The surface covered by this nanobody took in loop, strand and helix, mixing hydrophobic side chains with polar and charged ones. It belonged to our target, an adhesin from Enterobacterales. Every structure here was modelled, and every effect on binding was predicted from those models rather than measured.

The target had this sequence: MAEGRDNRLPIPETTVAGNGLKIESNSKHTPGAQGFRPNAGIEPRDSLSIFEGSVSIDSDKHRYAKDSNGHIHRFSPNNTGVYHWSGSTGDSKNKLELTGKVKSRLQKQEGWKIK

The starting nanobody had this one: EVQLVESGGGVVQPGRSLRLSCAASGFTIYGFPNHWVRQAPGKGLEWIGNIFPFGGPKYNPSLKSLVTISRDDSTNTLYLQMNSLRAEDTAIYYCARYGGPGSYRGRGLASWGKGTLVTVSS

The two are predicted to dock like this:
């Protein structure tokens, strides 16, 4: 049996990140991976490192992280609480649009400036 | 805004126990690893331990038998129980929220309280 890992994925298997939360890549976001969807947005190669800096905000199931370019990444949990990258404001294929409420909560809690 | 406020410090005799509190506001503590760190006079920072969103606490091996970290999610408060205190436990004690890799000594500490002083003296 082949290992079953797809090393094209940034996070090929369920991983416990440094923040104690579980994450794995959804293959729809990786060119060349099985099930890739060209318009779903492209998960960055350093997605795990970005996730480790993510924050939660009240009344929102997602987690958000700001990368070194100032772009905001969203991570969404599945039904078992495992997160996956679900977009960024810098994505050329499917630019994440944050609501005014999410922006305001992130600014208040973390001091992030978000356009 | 993220705030962490330590309390419960003071002067205590050797051999006694002390419980410190860390009240968090502006975020929900169960969503992040949270840490206790201390700094003795003239010394660097010493990691005491942490508690993760899922799973029990982890401790500095040299302190494991003397400390217990717990969390009360309903009051958004982190605790440090210290037993059998000695003069060398005199320090400023801080709580800190995990903020991602690249923080202090690879432990991801980004948001800190102002600390609470514990003095162990006869």
């Amino acid at each position: 049996m082949a290992e079953g890992r797809d090393n094209r994925l940034p996070i090929p298997e369920t991983t416990v990140a440094g923040n104690g939360l579980k994450i794995e890549s959804n293959s729809k976001h990786t060119p060349g991976a099985q099930g890739f969807r060209p318009n779903a947005g492209i998960e960055p190669r350093d997605s795990l490192s970005i996730f480790e800096g993510s924050v939660s905000i009240d009344s929102d199931k997602h987690r958000y992280a700001k990368d070194s370019n100032g772009h905001i990444h969203r991570f969404s949990p599945n039904n078992t609480g495992v997160y996956h990258w679900s977009g960024s404001t810098g994505d050329s294929k499917n630019k994440l649009e944050l609501t005014g409420k999410v922006k305001s909560r992130l600014q208040k809690q973390e001091g992030w400036k978000i356009k | 805004e993220v705030q962490l406020v330590e309390s419960g410090g003071g002067v205590v005799q050797p051999g006694r126990s002390l419980r410190l509190s860390c009240a968090a506001s502006g975020f929900t503590i169960y969503g992040f690893p949270n840490h206790w760190v201390r700094q003795a006079p003239g010394k660097g920072l010493e990691w005491i331990g942490n508690i993760f969103p899922f799973g029990g606490p982890k401790y500095n091996p040299s302190l494991k038998s003397l400390v217990t970290i717990s969390r009360d999610d309903s009051t958004n408060t982190l605790y440090l129980q210290m037993n059998s205190l000695r003069a060398e436990d005199t320090a400023i004690y801080y709580c800190a929220r995990y903020g991602g890799p690249g923080s202090y000594r690879g432990r991801g500490l980004a948001s800190w309280g102002k600390g609470t002083l514990v003095t162990v003296s006869s």

I'll number residues sequentially along each chain, without an antibody scheme, and every replacement is in the binder. At the start, CDR1 laid F27, F32 and P33 against target Q109, V55 and N19, respectively, while the backbone of G31 hydrogen-bonded to target R63. In CDR2, F52 covered target N19 and G20, and P53 and F54 met target L21. From CDR3, R97 formed a salt bridge with target E110, Y98 rested on target G18 and N19, and P101 touched target E52. Framework residue E1 added a backbone hydrogen bond with target K108.

Each round was compared with the best design so far, the incumbent. Round one combined K to Y at position 58 with P to S at position 101, and ranked far lower. K58, in CDR2, had no regular partner, whereas P101 had leaned on target E52. Losing that ring may have mattered, but the variant could not be placed reliably, and neither replacement was isolated.

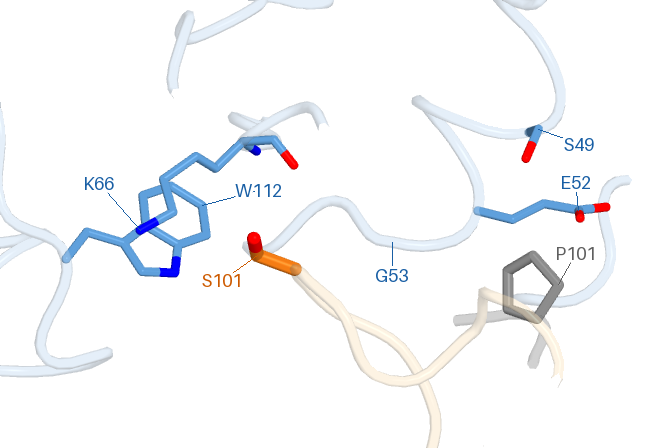
P to S at position 101 near target E52 and G53, overlaid on the earlier pose, with the old side chain gray, the new one orange and target residues blue. Each close-up shows one of several predicted models, with close polar atoms joined by dashes; only those that persist from model to model count as bonds in the text.

Round two, P to G at position 33, also ranked far lower. Proline had sat against target N19, and with glycine no dependable pose emerged. The likely cost was leaving N19 without a side chain to meet, perhaps along with a looser CDR1.

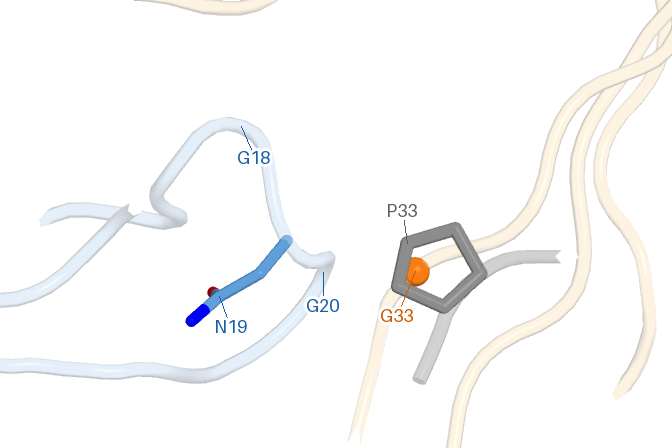
P to G at position 33, beside target G18, N19 and G20.

In round three, F to Y at position 32 and Y to G at position 98 together ranked far lower. One added a hydroxyl to the ring on target V55, and the other removed the ring covering target G18 and N19. The binder's placement became uncertain, and either could have been responsible.

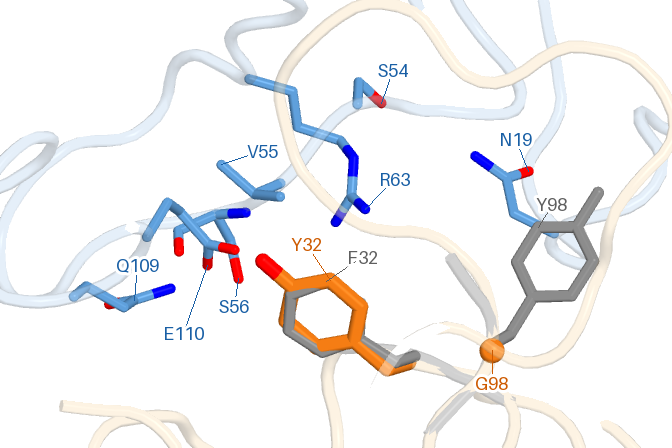
F to Y at position 32 and Y to G at position 98, overlaid on the earlier pose near target V55 and N19.

Round four paired F to N at position 32 with P to F at position 53, and ranked lower. The original residues had met target V55 and L21, both hydrophobic. A polar amide may have suited valine poorly, or a bulky ring may have crowded leucine, but there was no trustworthy pose to tell us.

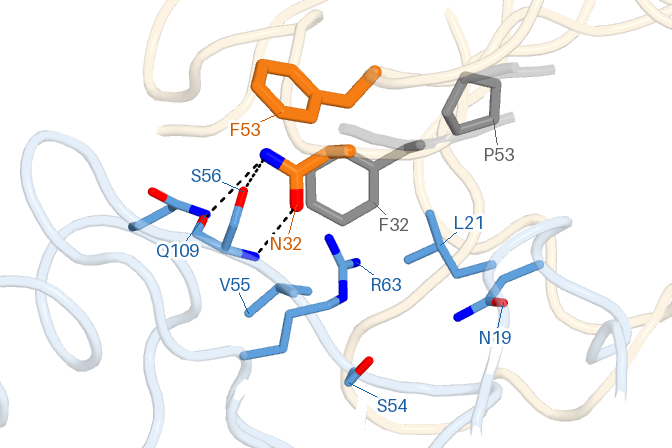
F to N at position 32 and P to F at position 53, with target V55 and L21.

With Y to R at position 98, round five ranked far lower. A flexible, charged chain replaced the ring on target G18 and N19, and the complex lost its definition. I would infer that this loop preferred an aromatic face, since glycine leaves backbone exposed for a ring to lie on.

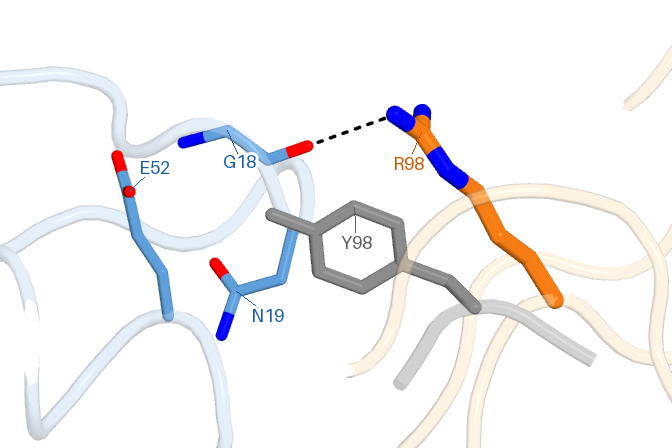
Y to R at position 98, near target G18, N19 and E52.

Round six changed N to M at position 34 and ranked far higher. This CDR1 residue made no consistent contact with the target before or after, so the contacts offered no explanation. Its side chain typically points into a nanobody's core, where methionine might have supported the loop better than polar asparagine. The M34 design became the incumbent.

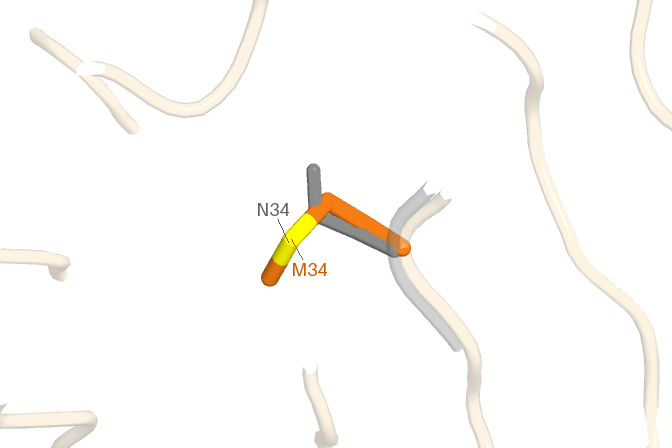
N to M at position 34, with no target residue near enough to draw.

Against that incumbent, round seven's G to Y at position 26 and R to H at position 97 ranked far lower. G26, in CDR1, had only grazed target Q109, but R97 had paired with target E110. Histidine, shorter and mostly neutral, probably could not sustain that salt bridge, although the pose was unresolved and the tyrosine may have contributed.

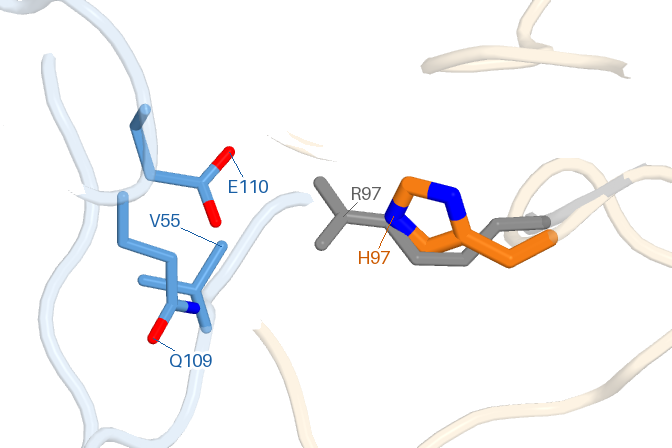
R to H at position 97, overlaid on the earlier pose near target Q109 and E110.

Round eight brought G to Y at position 31 and P to S at position 101, and the pair ranked far lower. G31 had offered its backbone to target R63, and P101 had touched target E52. A large ring might have obstructed the approach to R63, but with two replacements and no settled pose, that remained conjecture.

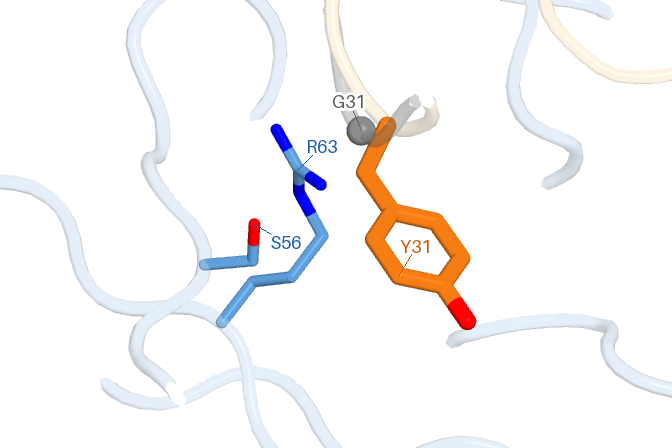
G to Y at position 31, overlaid on the earlier pose beside target S56 and R63.

Y to I at position 98, in round nine, ranked far lower too. The ring on target G18 and N19 was gone again, and no convincing arrangement took its place. Hydrophobicity alone was apparently insufficient, perhaps because branched isoleucine lacks a flat face.

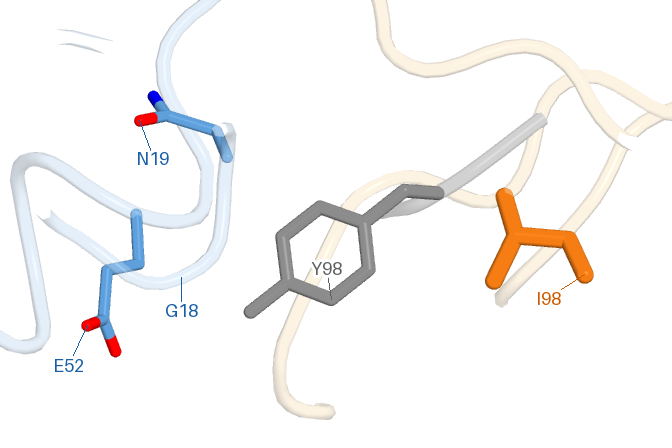
Y to I at position 98, with target G18, N19 and E52.

Round ten joined F to I at position 32 with P to T at position 33, and ranked far lower. The rings that had met target V55 and N19 gave way to side chains branching close to the backbone. These may have fitted CDR1 poorly, though their contacts could not be established.

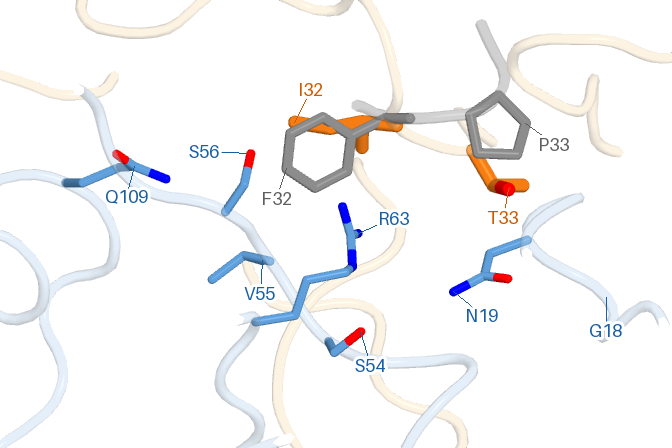
F to I at position 32 and P to T at position 33, near target V55 and N19.

For round eleven the replacement was F to W at position 32, which ranked far lower. Phenylalanine had fitted against target V55, whereas tryptophan left the binding geometry in doubt. Since both are aromatic, I suspect the double ring was too large for the space.

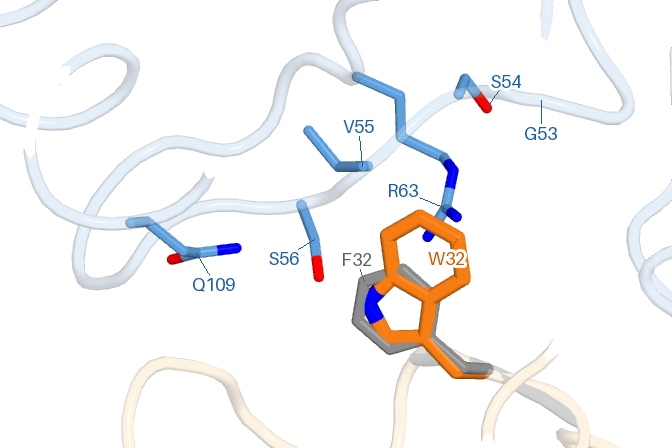
F to W at position 32, overlaid on the earlier pose among target V55, S56 and Q109.

G to W at position 31 and F to T at position 32 ranked far lower in round twelve. Bulk arrived where the backbone had bonded to target R63, while the ring on target V55 disappeared. Either could have disrupted the fit, and the model gave no firm placement.

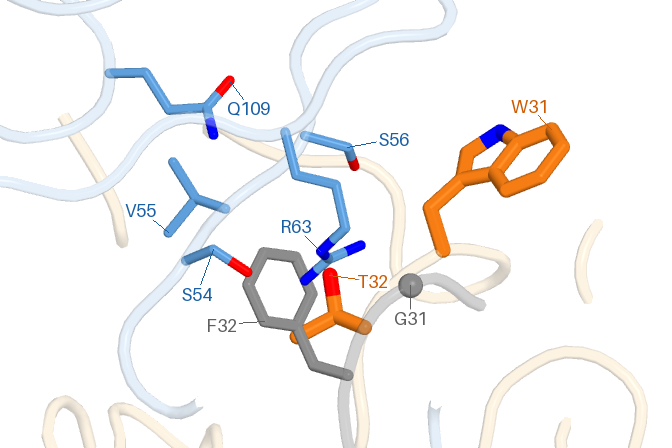
G to W at position 31 and F to T at position 32, with target R63 and V55.

Round thirteen combined P to T at position 57 with P to G at position 101, and ranked higher. Position 57, in CDR2, had no lasting target contact in either form. Position 101 gave up its contact with target E52, but binder G100 gained a backbone-to-backbone hydrogen bond with target G53. Glycine may have allowed CDR3 a shape less accessible to proline or serine, although the credit could not be divided. Both replacements joined M34 in the incumbent.

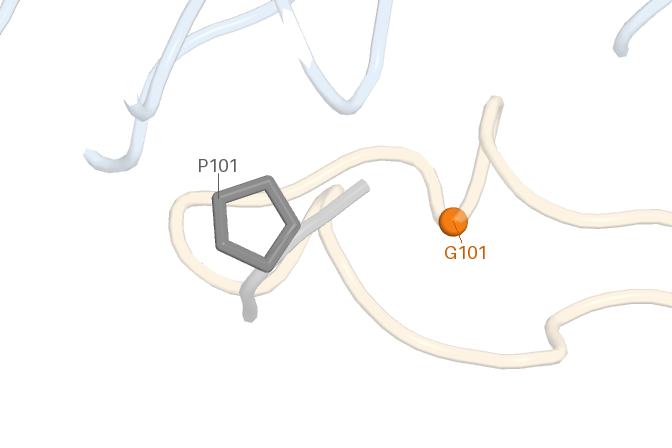
P to G at position 101, with the earlier binder overlaid on the new pose and no target residue near enough to draw.

In round fourteen, P to N at position 33 came with G to L at position 106, and the design ranked higher. N33 kept the contact with target N19 and added a hydrogen bond to the backbone of target G18, a natural role for an amide. In CDR3, G106 had brushed target E52 and G53, while L106 had no persistent partner.

Elsewhere, binder Y98 gained a hydrogen bond to target E52, binder F52 lost touch with target N19, and the bond from binder G100 to target G53 disappeared. The new bonds plausibly outweighed the losses, though neither replacement was tested alone. Both were carried forward.

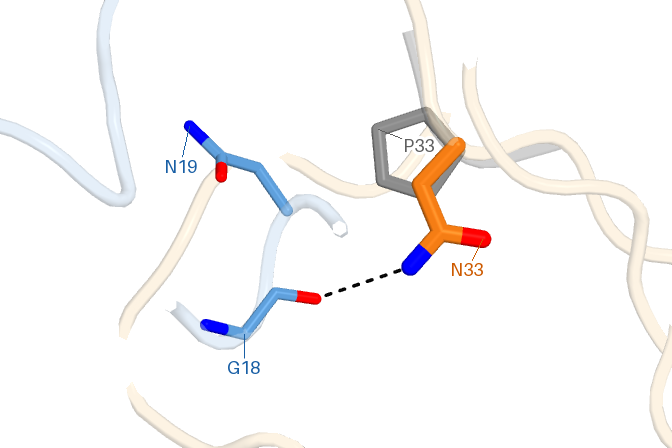
P to N at position 33, beside target G18 and N19.

Round fifteen, F to Y at position 32 with Y to F at position 98, ranked lower. Y32 stayed on target V55 and added hydrogen bonds to target S56 and Q109, while binder P53 picked up target G20. F98 still covered target G18, N19 and E52, but lost the hydrogen bond to E52. That bond may have been worth more than the new ones, or burying the Y32 hydroxyl may have cost more than it returned.

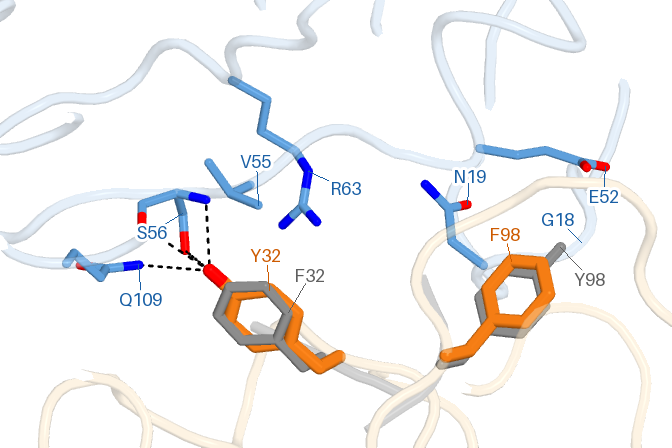
F to Y at position 32 and Y to F at position 98, with target E52, V55, S56 and Q109.

F to H at position 27 ranked lower in round sixteen. Both rings lay against target Q109, so the contacts did not account for the difference. Possibly the smaller, more polar histidine covered the glutamine less effectively.

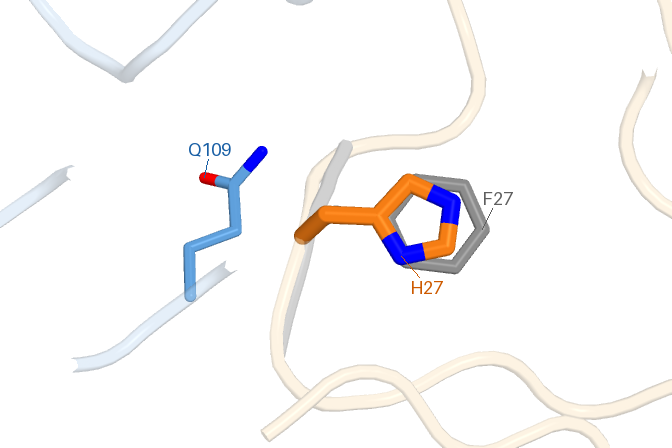
F to H at position 27, beside target Q109.

Round seventeen made the replacement F to W at position 54 and ranked far lower. By then F54, in CDR2, no longer held a stable target contact, and tryptophan made none either. The binder shifted on the target, however, suggesting that the larger ring disturbed the fit indirectly.

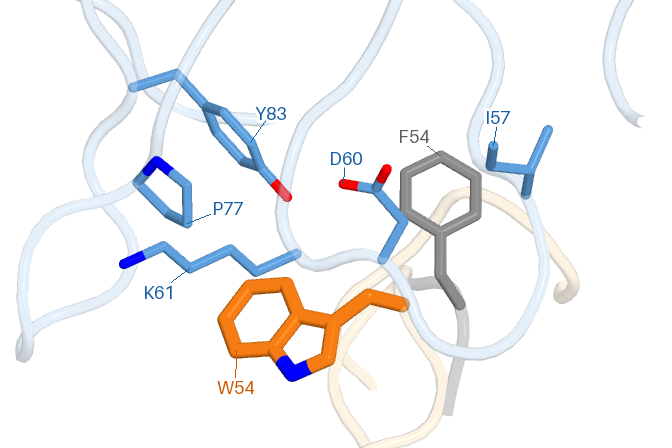
F to W at position 54, with the earlier binder overlaid on the new pose near target I57, D60, K61, P77 and Y83.

The best design overall was therefore the incumbent from round fourteen, carrying N33, M34, T57, G101 and L106. It ranked far higher than the start, and its interface was predicted with confidence. That interface also included hydrogen bonds from binder T28 to target D58 and between the backbones of binder V2 and target Q109.

Its sequence was: EVQLVESGGGVVQPGRSLRLSCAASGFTIYGFNMHWVRQAPGKGLEWIGNIFPFGGTKYNPSLKSLVTISRDDSTNTLYLQMNSLRAEDTAIYYCARYGGGGSYRLRGLASWGKGTLVTVSS

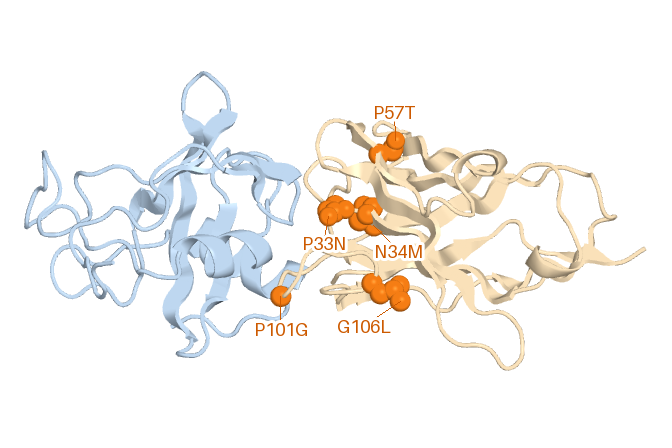
The whole final complex, with the target pale blue, the binder pale orange and side chains that differ from the start as orange spheres.

So what did this target want from a binder? In CDR1, the predictions favored phenylalanines at 27 and 32 against target Q109 and V55, glycine at 31 beside target R63, and asparagine at 33 reaching the backbone of target G18. They favored methionine at 34 as well, even without a direct contact. In CDR2, the rings of F52 and P53 covered target G20 and L21. In CDR3, the preferred design kept a long, positive arginine at 97 for target E110 and a tyrosine at 98, with its ring on target G18 and N19 and a hydrogen bond to target E52. N33, T57, G101 and L106 were supported only as members of pairs.

The predictions argued against losing the aromatic ring at 98, placing tryptophan at 32 or 54, and using glycine at 33 or histidine at 27. More tentatively, since these came with other replacements, they discouraged bulk at 31, nonaromatic residues at 32 and giving up the charge at 97.